# Side-chain changes in an Fv against a probable Fe(2+)-trafficking protein

The starting design was an antibody Fv that sat across helices and neighbouring loops of a probable Fe(2+)-trafficking protein from Anaeromyxobacter sp., mostly through VL. All structures and outcomes here came from a structure prediction model, and real binding may differ.

Target: MARMVMCKKLGKELPGLTFKPFPNELGQRIYDSVSQDAWKLWLEHFKMIMNEYRLSPADPRSQEILYQQAEQFFFSEGAQLPPDYRPPRSKG

Starting design: VH: QVQLVQSGAEVKKPGASVKVSCKASGYTFTDYDIHWVRQAPGQGLEWMGYIDPGDGSTKYNEKFKGKATMTSDTSASTAYMELSSLRSDDTAVYYCAREGFDGGQLEMYWGQGTTVTVSS VL: DIVMTQSPSTLSASVGDRVTITCKASQSVMYFAAWYQQKPGKAPKLLISDADALKSGVPSRFSGSGSGTEFTLTISSLQPDDFATYFCQQYDSYPYTFGQGTKLEIK

Predicted structure:
Amino acid sequence: MARMVMCKKLGKELPGLTFKPFPNELGQRIYDSVSQDAWKLWLEHFKMIMNEYRLSPADPRSQEILYQQAEQFFFSEGAQLPPDYRPPRSKG
Amino acid sequence: QVQLVQSGAEVKKPGASVKVSCKASGYTFTDYDIHWVRQAPGQGLEWMGYIDPGDGSTKYNEKFKGKATMTSDTSASTAYMELSSLRSDDTAVYYCAREGFDGGQLEMYWGQGTTVTVSS
Amino acid sequence: DIVMTQSPSTLSASVGDRVTITCKASQSVMYFAAWYQQKPGKAPKLLISDADALKSGVPSRFSGSGSGTEFTLTISSLQPDDFATYFCQQYDSYPYTFGQGTKLEIK
């Protein structure tokens, strides 16, 4: 069965990621405490941030932004969403 | 419209060098990186590295350090890749590609490829 | 280096079929995956960036999905023009790496 985590972002027990998202301590924190559902919310969030940038994500400057934004999104004060939160549907 | 036109096919003997050119048009040459990608016969694509024509800086895939040298001539809007000490396993098609990120999304524009054949 | 493992290596299909090609990354690349089409003697053509963003001029029968380590290219109704080799690519980290390719052949 899927590995369960107490999701920091959604405040309830949900399936965790099947991979470590970053090769560092932040990646381990996310692996241990962020659900697949919260990860999907993060990806949509980060796409909006990257709309304003012209740098490759592989550029070290882009990676610094990535890690800062991910830590803020999942772990900053007030970051937790209500346990029954459902994101607005994406429209193309 | 973005266009990259590469120099013609080359046939070389082992130990020689070759310099492939990639002439860019339809955009400001110094604003975008030029990447080089090779494809050996019957093989997949291998990323070799890039040059930033704006400041001449480069990044190489470790596999090709010492083999490839990437340069550019901003007055000619042309990027170059030189391969040294050629061996038969350097036989491949070599592509240049312009990389950009518009609205955060990858855009890639490719040259037509340059076939380099190394045979004794 | 991030290894991109593509499957299948060869796919035989008929016009009108729905086909699916899968790419797995050896570590997370978030959504920084692209798909290319390549026909014999031609340069690769970018079809999809950002895992699911269809590029301008690419037919809507092409779609992409996935994030993290698993990505899928789907052609909903195969056309004669679609017989080619397809490559996935990650651009999350240098060196950029490509899958080994999937040759899509007419049955």

Numbering is sequential along each chain. Binder residues carry VH or VL, and unprefixed residues belong to the target.

In CDR-L1, VL M30 lay against a hydrophobic patch of F22, W39, W42, L43, F46 and L66. VH F101 in CDR-H3 covered the loop from R54 to P57, while CDR-L3 tyrosines met S56, P57 and A58.

## Around P57 and the helical face

Round 1 made VL F32->A in CDR-L1, and predicted affinity decreased. The phenylalanine had spanned F46 and P57, whereas alanine reached only P57. The ring probably helped by bridging helix and loop.

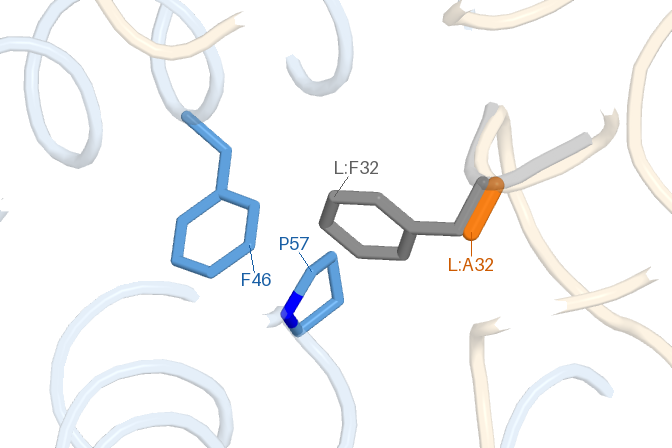
VL F32->A is shown with the old side chain gray, the new one orange, and target F46 and P57 blue. Throughout, dashed lines are the polar contacts of just the one model drawn; some don't hold up in repeat predictions, and the text doesn't count them.

Round 2, VH G104->L in CDR-H3, came out far behind in the prediction. Glycine had only grazed M50, N51 and Y53. Leucine met W42, F46 and L66 in a shifted pose, and VL S28 left F19 and P21. The original placement apparently had no room for it.

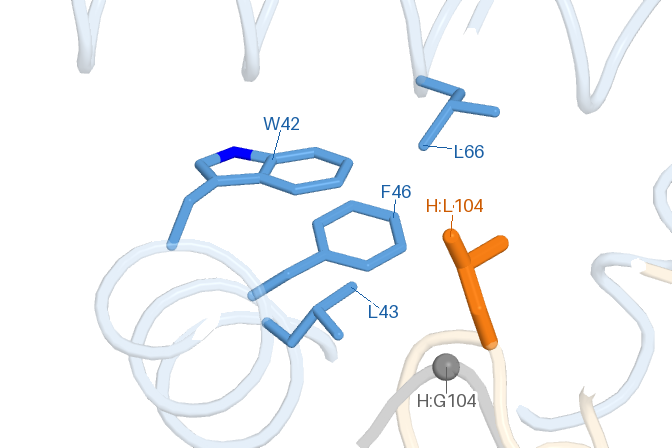
VH G104->L is shown with target W42, L43, F46 and L66, the old binder overlaid on the new pose.

VL Y91->T in CDR-L3, round 3, was inferior by the score. Tyrosine had rested on P57, which threonine scarcely reached. Aromatic faces pair well with proline rings, so losing that pairing was the likely cost.

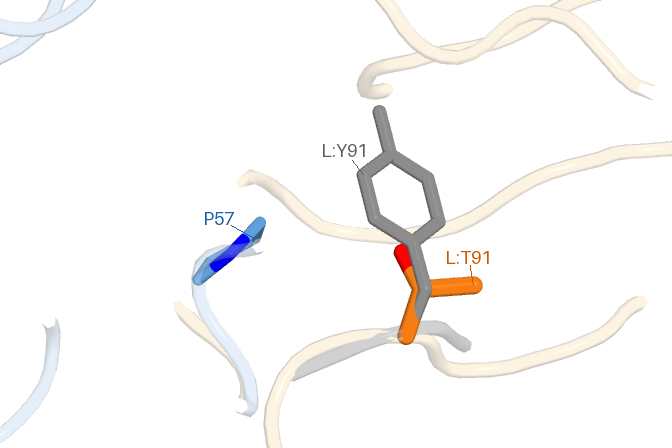
VL Y91->T appears beside target P57.

Round 4 combined VH F101->L with VL Y91->F, and predicted affinity decreased sharply. Leucine kept S56 and P57 but gave up R54 and L55. VL F91 still met P57, though VL Y96 lost its hydrogen bond to S56. Reduced loop coverage is a plausible cause, but neither change was tested alone.

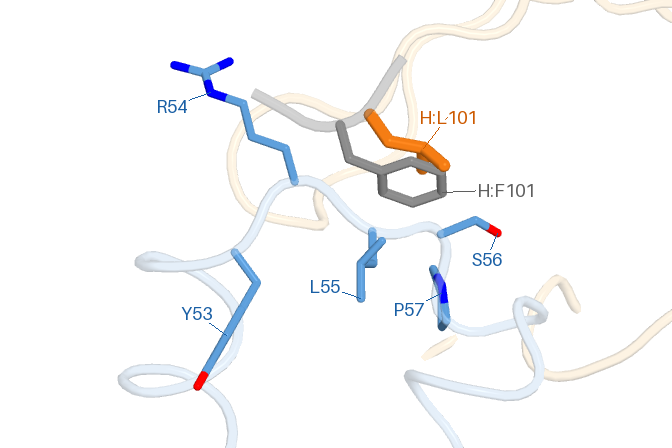
VH F101->L is drawn along target Y53 to P57.

In round 5, VH F101->Y plus VL D52->S in CDR-L2 came out behind the parent. Tyrosine preserved the loop contacts, but serine lost the salt bridge to K47, and VL M30 slipped off F22 and W39. The missing charge pair may have mattered more than the added hydroxyl.

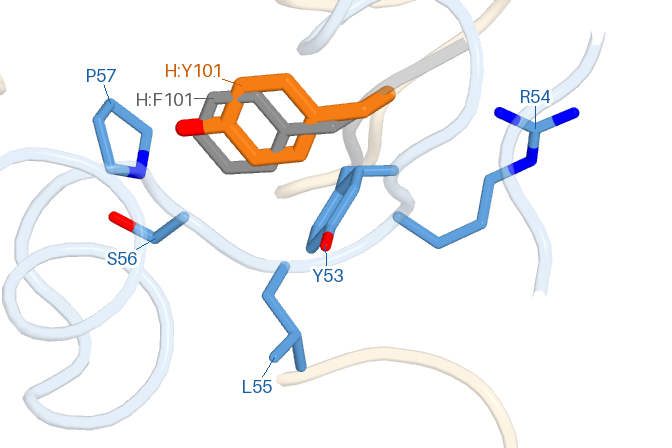
VH F101->Y appears with target Y53 to P57.

Round 6 paired VL F32->I with VL S93->L in CDR-L3 and was inferior by the score. Leucine reached Q63, where serine had merely brushed A58. Isoleucine, like alanine earlier, held P57 but not F46, suggesting that hydrophobicity alone could not replace the ring.

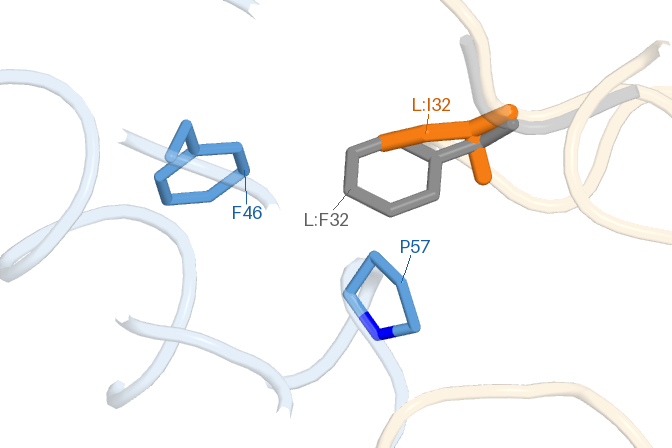
VL F32->I is shown beside target F46 and P57.

With VH F101->W and VL Y91->F in round 7, predicted affinity was about unchanged. Tryptophan covered R54 through P57, and phenylalanine stayed on P57. Round 4 had shared the VL change, so its large loss pointed to the leucine at VH 101. The starting design remained the parent.

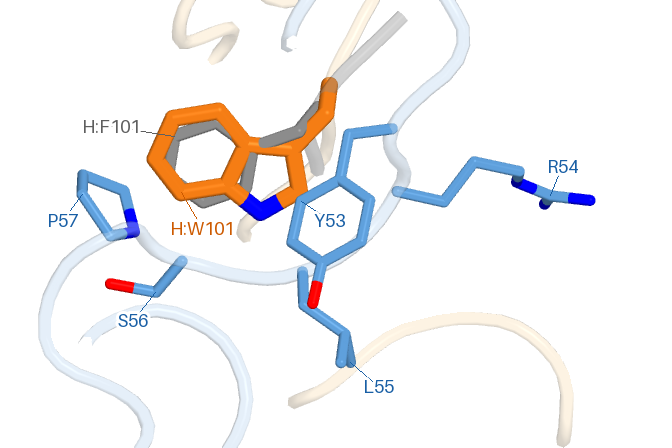
VH F101->W lies alongside target Y53 to P57.

## The loop from R54 to D59

Round 8 brought together VH D33->R in CDR-H1 and VL S93->L, and predicted affinity increased. Aspartate had made no stable contact, whereas arginine formed a salt bridge with D59, which also gained a hydrogen bond from VL Y94. Leucine again lay against Q63. A long cation suits an acidic partner, but the credit could not be divided. Both changes were carried forward.

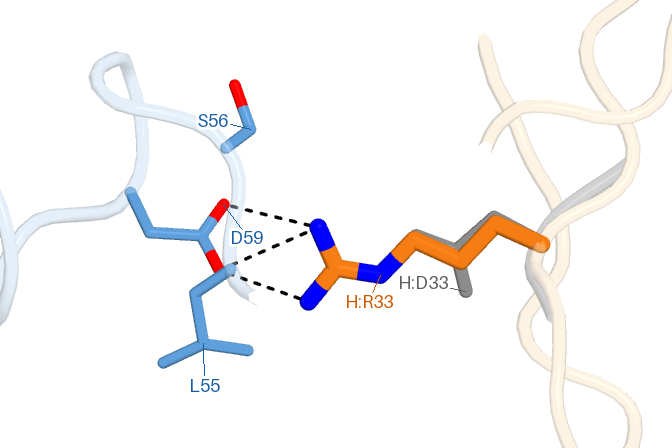
VH D33->R is shown with target L55, S56 and D59.

Round 9, VH F101->Y with VL Y94->W in CDR-L3, finished level with the new parent. Tyrosine kept the loop covered. Tryptophan stayed on A58, added S56, and hydrogen-bonded to the A58 backbone instead of D59, perhaps an even trade.

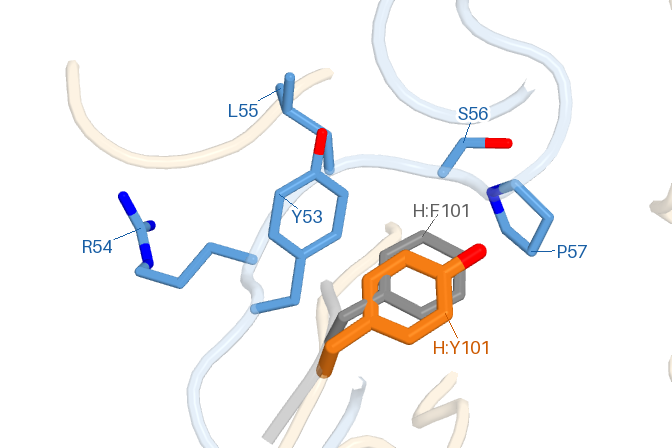
VH F101->Y is drawn against target Y53 to P57.

Round 10 tried VH F101->Y with VL Y96->W in CDR-L3, and the score hardly moved. Tyrosine now covered only S56 and P57, and tryptophan dropped the hydrogen bond to S56. New bonds to that serine from VH E99 and VL Y94 may have compensated. Neither this pair nor the previous one was kept.

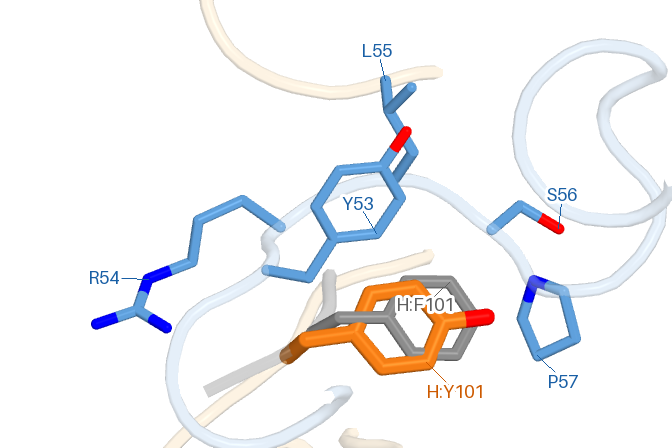
Target Y53 to P57 is shown beside VH F101->Y.

## CDR-L3 at Q63 and L66

VL D92->Y, alone in round 11, was superior by the score. Aspartate had hydrogen-bonded to Q63 through both side chain and backbone. Tyrosine kept the backbone bond and laid its ring against Q63 and L66. This edge of the hydrophobic patch seemed to suit an aromatic better than a carboxylate, which is costly to bury. The variant became the parent.

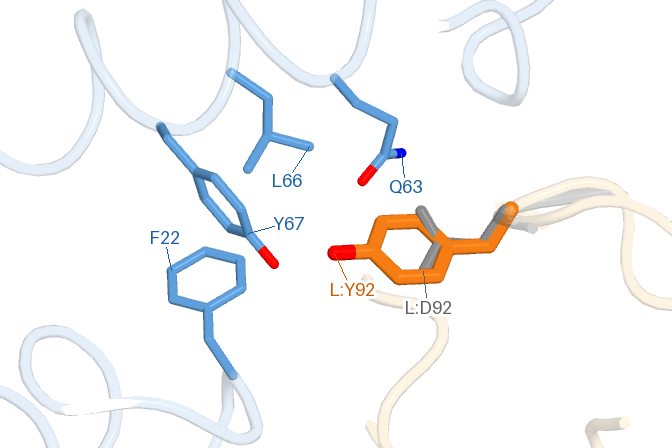
VL D92->Y appears among target F22, Q63, L66 and Y67.

## CDR-H3 and its surroundings

Round 12 made VH Q105->K, leaving predicted affinity about where it was. Glutamine had only skimmed G92 at the target's C-terminus, and lysine found no lasting partner, so little seemed to be at stake.

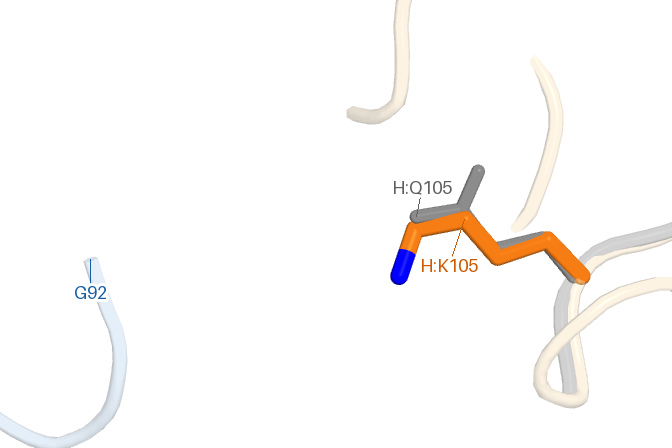
VH Q105->K is shown with target G92.

Round 13 tested VH F101->Y by itself and roughly tied with the parent. Either ring covered R54 through P57, and the hydroxyl brought no evident benefit. Although the parent differed, this supported VL D52->S as the likelier liability in round 5.

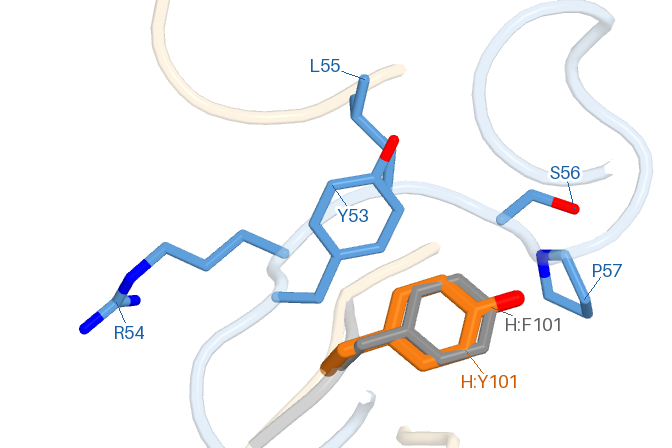
VH F101->Y sits next to target Y53 to P57.

In round 14, VH G103->E with VH G104->T came out far behind. Both glycines had made only glancing contact. Glutamate gained a salt bridge to K91 and threonine settled against M50 and N51, while VH F101 lost R54 and VL Y31 lost L43. These contacts hardly explain so large a drop. Taken with round 2, it suggested that the loop needed glycine's small size or backbone freedom at VH 104, though the glutamate may have contributed.

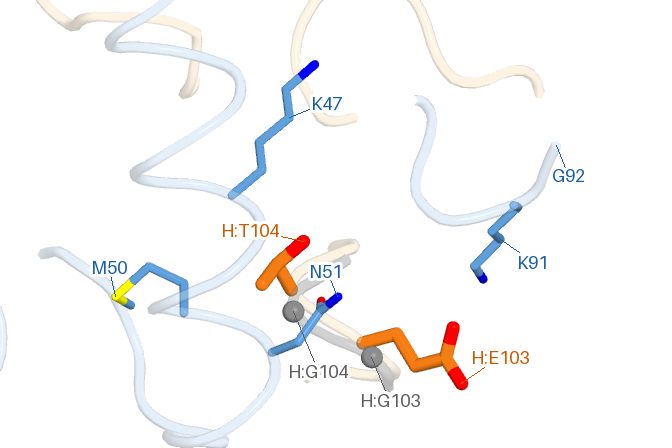
VH G103->E and VH G104->T are drawn with target K47, M50, N51, K91 and G92.

Round 15 repeated VH F101->Y and VL Y94->W on the current parent, with no clear difference in the prediction. Tyrosine retained the loop contacts, and this time tryptophan kept the D59 hydrogen bond while adding S56 and the A58 backbone. The contacts did not explain why this yielded no gain.

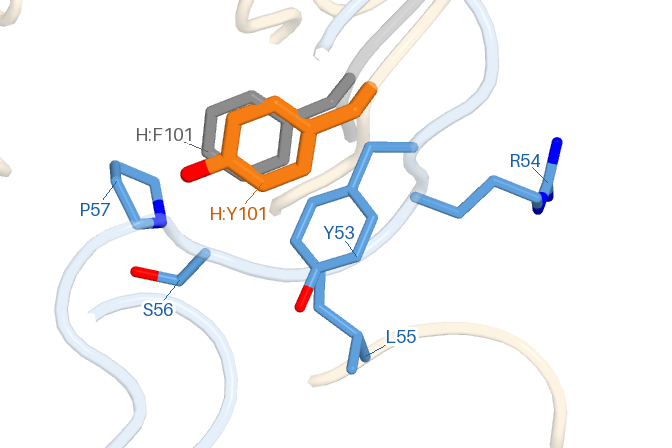
VH F101->Y is pictured with target Y53 to P57.

VH Q105->P in round 16 scored much like the parent. A faint contact with G92 gave way to one with N51, again suggesting a tolerant, peripheral position. The round 11 design stayed the parent.

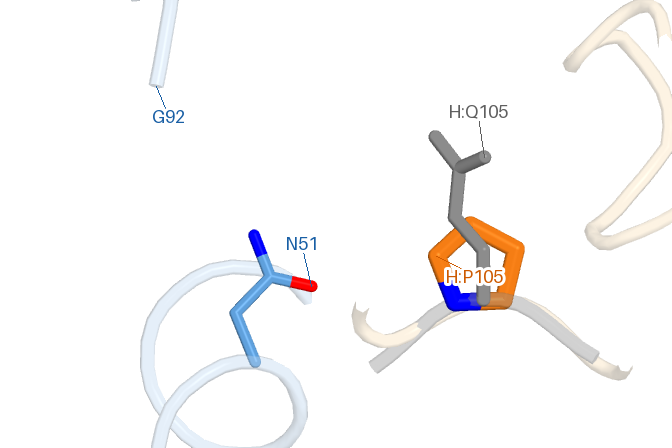
VH Q105->P appears with target N51 and G92.

## The CDR-L3 aromatics

Round 17 combined VL Y92->F with VL Y94->W, and predicted affinity increased slightly. Phenylalanine kept the Q63 and L66 contacts and also reached F22. Tryptophan held A58 and D59, adding contact with S56 and a hydrogen bond to the A58 backbone. A closer hydrophobic fit may have helped, but neither change was isolated. Both were kept.

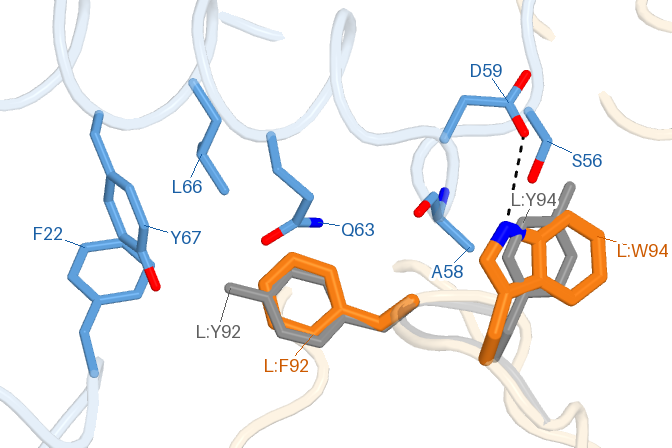
VL Y92->F and VL Y94->W are shown with target F22, S56, A58, D59, Q63, L66 and Y67.

## The whole interface

The best design carried VH D33->R, VL D92->F, VL S93->L and VL Y94->W. It came out far ahead of the start, with a confidently predicted interface.

Final design: VH: QVQLVQSGAEVKKPGASVKVSCKASGYTFTDYRIHWVRQAPGQGLEWMGYIDPGDGSTKYNEKFKGKATMTSDTSASTAYMELSSLRSDDTAVYYCAREGFDGGQLEMYWGQGTTVTVSS VL: DIVMTQSPSTLSASVGDRVTITCKASQSVMYFAAWYQQKPGKAPKLLISDADALKSGVPSRFSGSGSGTEFTLTISSLQPDDFATYFCQQYFLWPYTFGQGTKLEIK

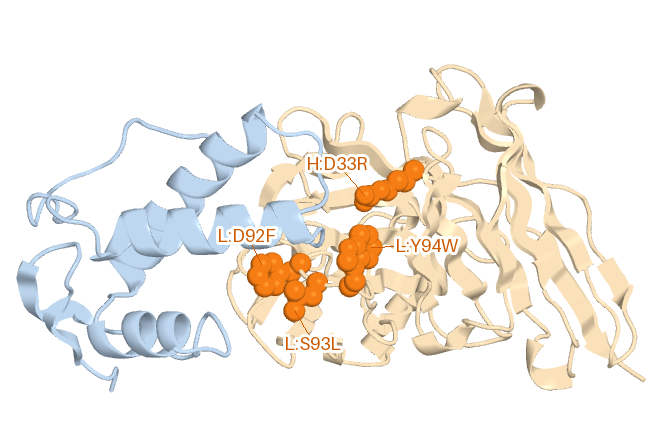
The final complex shows the target pale blue, the binder pale orange, and side chains differing from the start as orange spheres.

Against this target, the predictions favored nonpolar cover for the hydrophobic patch: VL M30, which was never varied, an aromatic at VL 92 by L66, and VL F32 spanning F46 and P57. Along the R54 to P57 loop they favored rings at VH 101, where F, Y and W all served, and at VL 91. The best design also placed arginine at VH 33 opposite D59, leucine at VL 93 against Q63 and tryptophan at VL 94 over A58, though each arrived in a pair.

The predictions argued against replacing the rings at VL 32, VL 91 or VH 101 with small or aliphatic side chains, and against adding bulk at VH G104, even when that created new contacts. More tentatively, they favored keeping the acid at VL 52.